# Mutational analysis of a nanobody against a Helicobacter outer membrane protein

Target, a Helicobacter outer membrane protein (possibly one domain of it): MIFYRKEATMNALKKLSFCALLSLGLFAQTAHAKHLKGTINYPDWLEINFFDEKNPPNQYVGSASISGKRNDFYANYIPYDDQLPPEQNAEKIALLRARINAYSTLESILLTKMHNRIVKVLQVKNNVISHLFGLVDFLTSKSILAKRFVDTTNHRVYVMVQFPFIQPEDLIAYFKAKRIDLSSASATHLSALLNKALFHL

Starting nanobody (VHH): EVQLVESGGGLVQPGRSLTLSCAASGFGFYLRNAGWYRQAPGKQRELVAAIIPGQIYYADSVKGRFTISRDNAKNSIYLQMNSLRPEDTALYYCARYTANIFGEDLVWGQGTQVTVSS

The site was largely helical. Nanobody CDR1 faced target I100, Y103, L111 and F133 and the acidic E107 and D137, while CDR2 lay against target F73 and Y77. CDR3 reached from target Y74 and R97 to F50 and the strand running from V61 to S63. Residues are numbered sequentially along each chain, not by an antibody scheme.

All structures and binding changes were computed, not measured. Each variant was built from the best nanobody so far, termed the template, and compared with it.

## 1. F102Q

F102Q replaced a CDR3 phenylalanine that lay against target F50 and Y158 and made a backbone hydrogen bond to target R156. With this mutation, engagement was predicted to be impaired, and the template was kept. The variant could not be placed reliably, but a polar amide plausibly suited these aromatic neighbours less than a ring did.

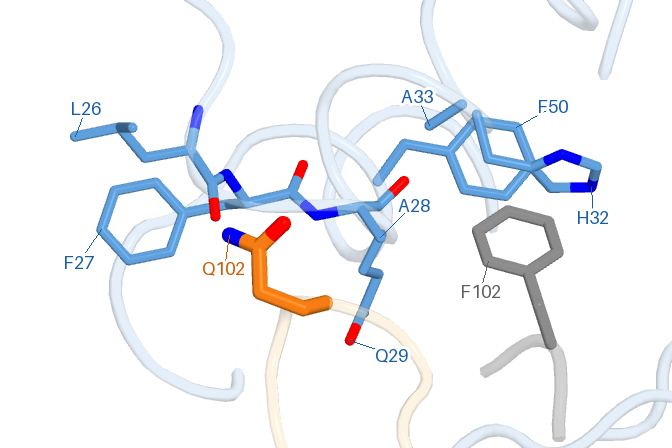
F102Q overlaid on the template pose, with the old side chain gray, the new one orange and target residues, including H32 and F50, blue. Here and below, any dashes link polar atoms that lie close in one sampled model; the description keeps to bonds found in a majority of the models.

## 2. Y97L, N100S and E104Q

In CDR3, Y97 had contacted target F73 and Y74, and N100 had grazed target N101. Binder E104 had formed a salt bridge with target R97 while lying near the like-charged D72. The three mutations amounted to a predicted downgrade and were dropped. No dependable pose emerged. Losing the salt bridge may have outweighed any relief of repulsion, although no mutation was tested alone.

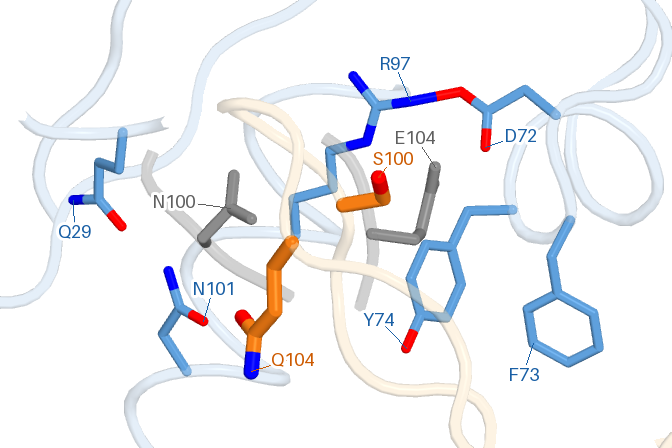
E104Q and N100S overlaid on the template pose, near target D72, R97 and N101.

## 3. R32K, I52L and F102I

Binder R32 had formed salt bridges with target E107 and D137 and a hydrogen bond with Y103. Binder I52 had touched target F73, Y77 and L96, and binder F102 target F50 and Y158. The prediction: a worse binder, leaving the template unchanged. The new contacts were uncertain. Charge and hydrophobicity were conserved, suggesting that shape or hydrogen-bond geometry mattered at one or more positions.

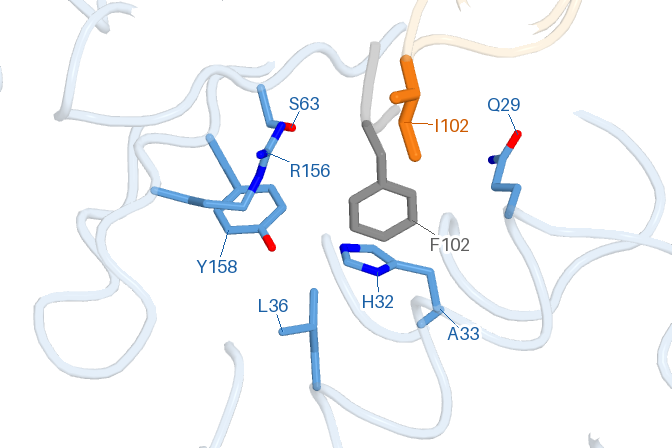
F102I overlaid on the template pose, near target H32, L36 and Y158.

## 4. N33F

N33F replaced a CDR1 asparagine resting against target I100 and Y103. Binding was expected to be stronger than the template's, and the mutation was carried forward. F33 touched the same residues, probably matching their hydrophobic surface better than the amide had. The gain came although binder R32 lost its salt bridge to target E107 in this model.

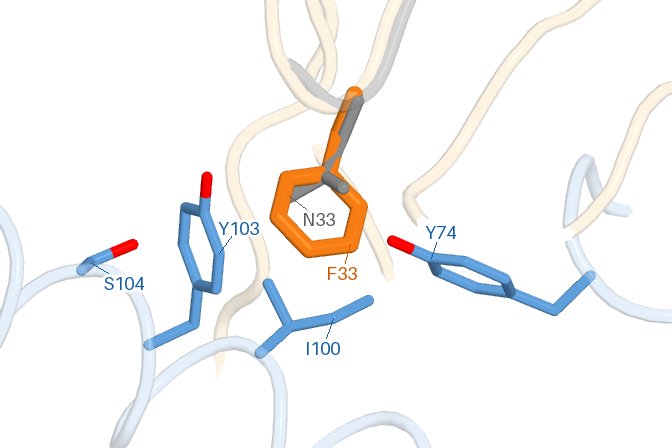
N33F with target Y74, I100, Y103 and S104.

## 5. Y97I

Y97I removed a CDR3 ring that contacted target F73. Engagement was predicted to be enhanced, and this variant became the template. The pose shifted, I97 made no consistent target contact, and binder I52 parted from target F73. These contacts did not explain the improvement.

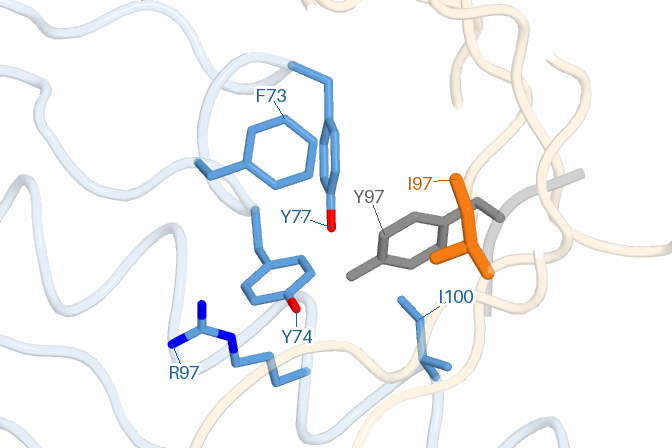
Y97I with target F73, Y74 and Y77.

## 6. I101G

Binder I101 had nestled against target Q29, F50 and V61, with backbone hydrogen bonds to Q29 and S63. Mutation to glycine represented a large downgrade in modelled binding and was not retained. No reliable pose was obtained. Glycine presumably gave up hydrophobic packing and loosened the segment paired with the target strand.

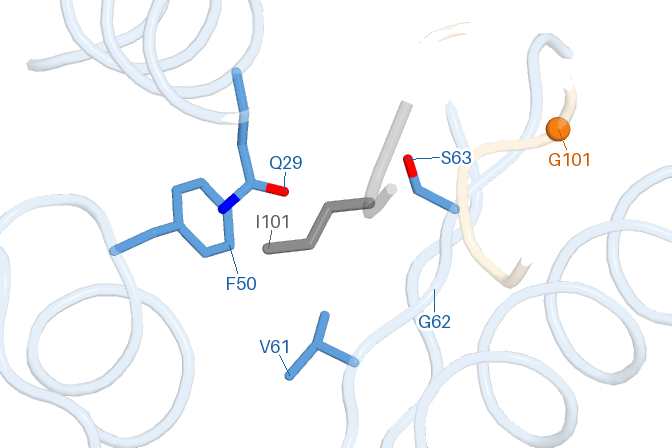
I101G overlaid on the template pose, near target F50, V61 and S63.

## 7. G28Y, A99Q and F102W

Binder G28 had no stable contact, and A99 touched target R97 and I100. Binder F102 sat among target Q29, H32, A33, L36, F50, R156 and Y158. The computed result: a far worse binder, which was set aside.

In a shifted pose, Y28 reached target L111 and T112, Q99 exchanged target I100 for N101, and W102 lost target Q29 and Y158. The larger side chains may together have displaced the nanobody from a better fit.

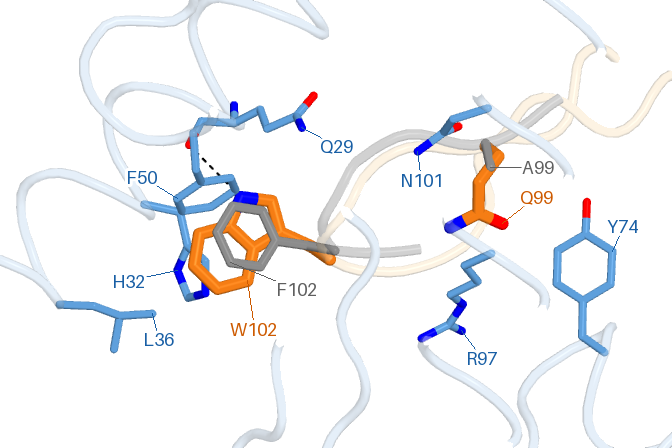
F102W and A99Q with target H32, L36, F50, R97 and N101.

## 8. G28R, R32K and G103D

Binder G28 lacked a steady partner, and G103 only brushed target R97. In this template, binder R32 bridged target E107 and D137 and hydrogen-bonded to Y103. The variant was expected to bind far more weakly than the template, which was kept. Its placement was uncertain. R32K had now appeared in two losing combinations, consistent with a need for arginine's branched hydrogen-bonding group, but replacing either glycine could also have been costly.

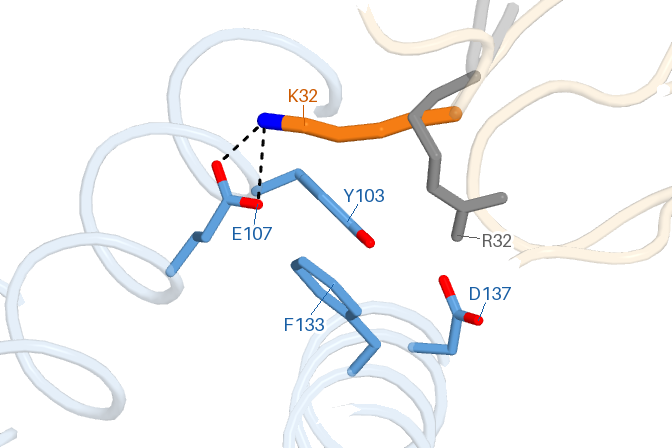
R32K with target Y103, E107, F133 and D137.

## 9. F33M, F102L and G103P

Binder F33 had covered target I100 and Y103, F102 had occupied the pocket around target L36 and F50, and G103 had lightly touched target R97. With all three mutated, engagement was predicted to be severely impaired, and the template stood. The contacts could not be assigned. Loss of either ring, or proline's restriction of the CDR3 backbone, may have contributed.

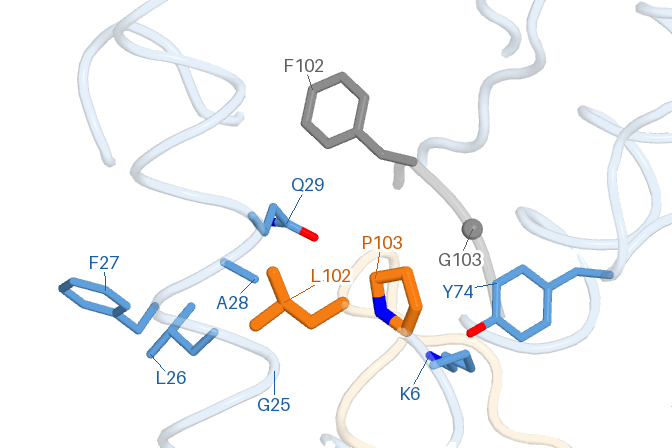
F102L and G103P overlaid on the template pose, near target F27, Q29 and Y74.

## 10. F27M, F33V and I101L

Binder F27 had no persistent contact, F33 lay on target I100 and Y103, and binder I101 met target Q29, F50, V61 and S63. The combination was a predicted upgrade, and all three mutations entered the template.

The pose shifted, with M27 still lacking a steady contact and V33 touching target I100. L101 lay against target F50, V61 and G62 and kept the backbone bonds to S63. Binder I52 regained target F73, and binder G103 gained a backbone hydrogen bond to target R97, while that from binder F102 to target R156 disappeared. Reshaped hydrophobic side chains may have seated the loops better, but no single mutation could be credited.

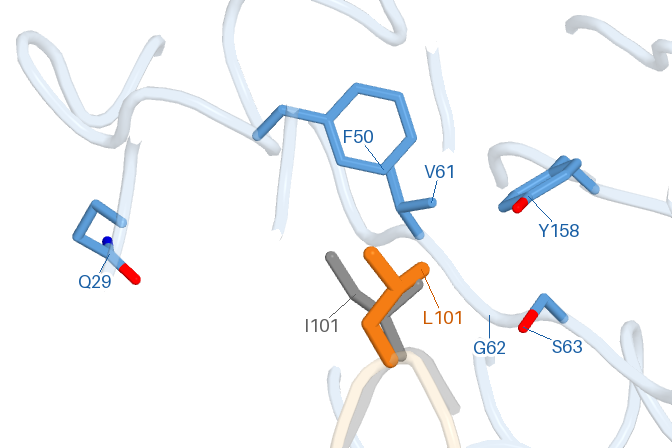
I101L with target F50, V61, G62 and S63.

## 11. I51W, I56W and A99W

Binder I51 and I56 had only skimmed target Y77, whereas binder A99 was tucked against target Y74, R97 and I100. The prediction for three tryptophans: a much worse binder, which was not carried forward. No credible pose was found. Crowding was a plausible cause, since each indole needed more room than the side chain it replaced.

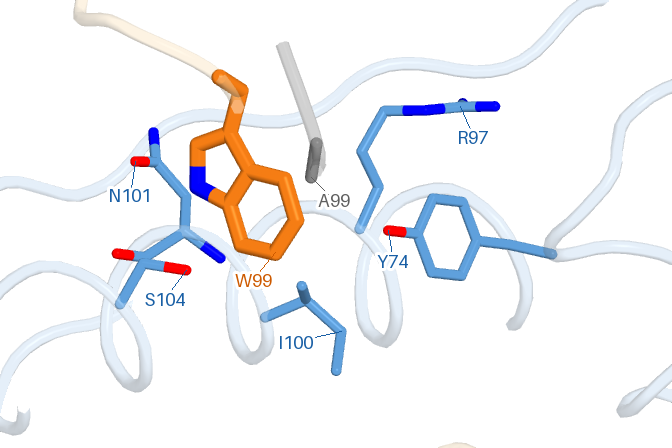
A99W overlaid on the template pose, near target Y74, R97 and I100.

## 12. A99D, N100S and L101G

In CDR3, A99 had contacted target Y74, R97 and I100, N100 had touched target Y4, and L101 had covered target F50, V61 and G62. Expected binding was weaker than the template's, so the mutations were discarded.

D99 gained a salt bridge to target R97 and a hydrogen bond to Y74 but left I100. S100 made a backbone hydrogen bond to target N101, and G101 kept only its backbone bonds to target S63. The added polar contacts apparently did not compensate for lost hydrophobic packing.

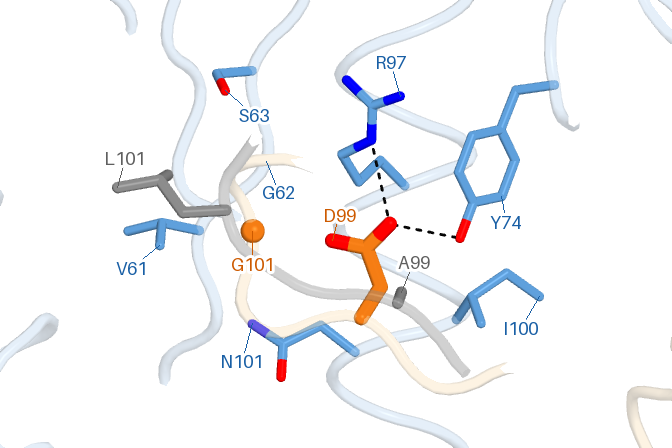
L101G and A99D with target V61, S63, Y74 and R97.

## 13. A99D, L101G and F102R

A99D and L101G again altered the residues facing target R97 and V61, respectively. F102R also replaced the ring among target H32, L36, F50 and Y158. Engagement was predicted to be greatly impaired, and the template was retained.

The pose moved. D99 again paired with target R97, but G101 lost its bonds to target S63. R102 left the pocket to touch target E53 and hydrogen-bond to the N49 backbone. Removing two adjacent hydrophobic anchors probably unseated CDR3.

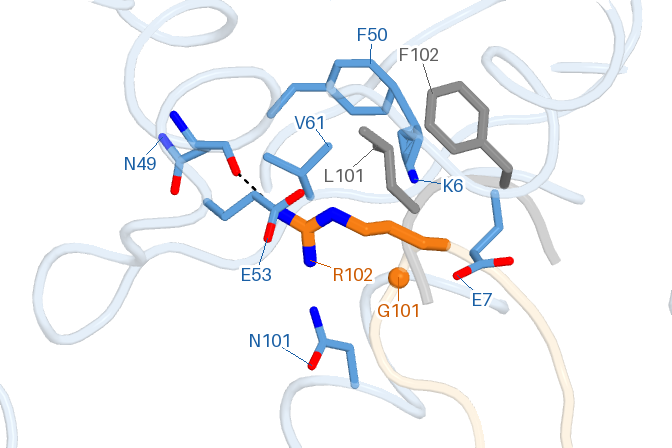
F102R and L101G with target N49, F50, E53 and V61.

## 14. P53L

P53L replaced a CDR2 proline that touched target I100 and Y103. The mutation was roughly neutral for predicted binding and was not adopted. L53 kept both contacts and added target R99, but the pose shifted and binder R32 lost its salt bridge to target E107. Binder V33 also traded target I100 for Y103. Gains and losses may have cancelled.

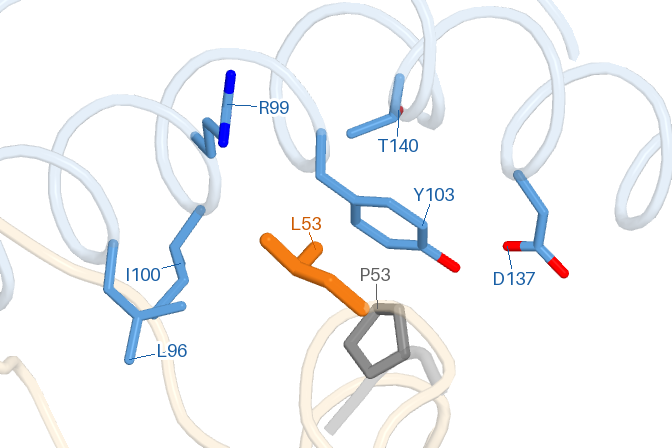
P53L with target R99, I100 and Y103.

## 15. V33N

V33N restored the starting asparagine where valine had contacted target I100. The modelled outcome: a far worse binder, so valine stayed. N33 touched target Y103 instead. Binder A50 and I52 lost target F73, and A50 also lost its backbone hydrogen bond to target Y77. Together with variant 4, this suggested that a nonpolar residue at position 33 suited the target helix and might help seat CDR2.

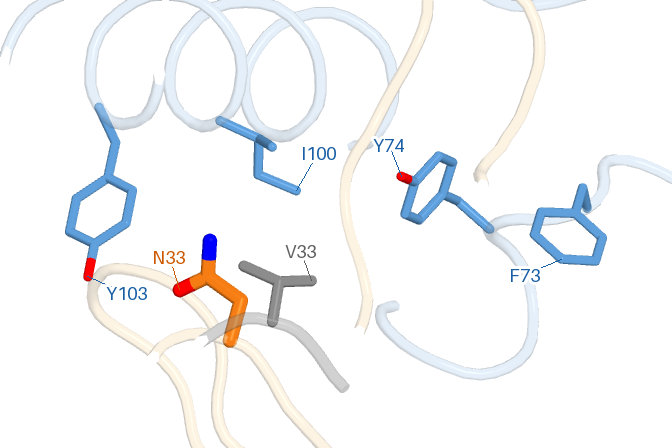
V33N with target F73, Y74, I100 and Y103.

## 16. F102Q

F102Q was made in the current template, where the ring contacted target H32, L36, F50 and Y158. Binding was expected to be far weaker than the template's, and phenylalanine was kept. Q102 made only glancing contact with target S63, R97 and R156. Binder P53 and A99 lost target I100, and binder T98 lost its backbone hydrogen bond to target Y74. Vacating the pocket therefore seemed to loosen other parts of the interface as well.

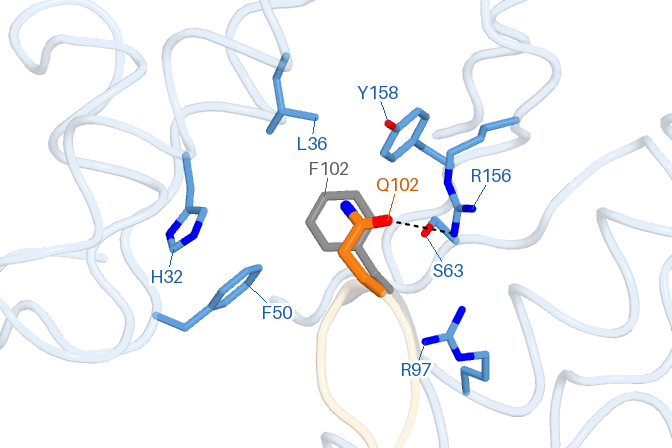
F102Q with target H32, L36, F50 and Y158.

## The best design and what the target favored

Variant 10 was the best overall, carrying F27M, N33V, Y97I and I101L relative to the start. Its predicted binding was far better than the starting nanobody's, and its interface was modelled with moderate confidence.

Final sequence: EVQLVESGGGLVQPGRSLTLSCAASGMGFYLRVAGWYRQAPGKQRELVAAIIPGQIYYADSVKGRFTISRDNAKNSIYLQMNSLRPEDTALYYCARITANLFGEDLVWGQGTQVTVSS

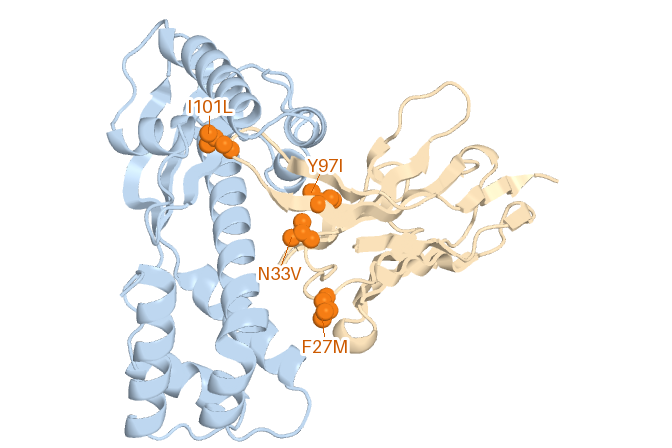
The whole final complex, with the target pale blue, the nanobody pale orange and side chains differing from the start as orange spheres.

The predictions favored a hydrophobic CDR3 anchor. This comprised leucine or isoleucine at binder position 101, lying on target F50 and V61 with its backbone paired to S63, and phenylalanine at 102 among target H32, L36, F50 and Y158. They also favored valine or phenylalanine over asparagine at binder position 33, facing target I100. Isoleucine outperformed tyrosine at binder position 97 for unclear reasons, although it touched target F73 in the final model.

Combined mutations gave more tentative support for arginine at binder position 32, opposite target E107 and D137, alanine at 99 and glycine at 103. The modelled interface also included binder Y30 on target L111 and F133, and CDR2 on target F73 and Y77.

The predictions argued against polar residues at binder positions 33 and 102, glycine at 101, and several bulky substitutions at once. Overall, they favored well-fitted hydrophobic packing over new salt bridges or hydrogen bonds gained at its expense.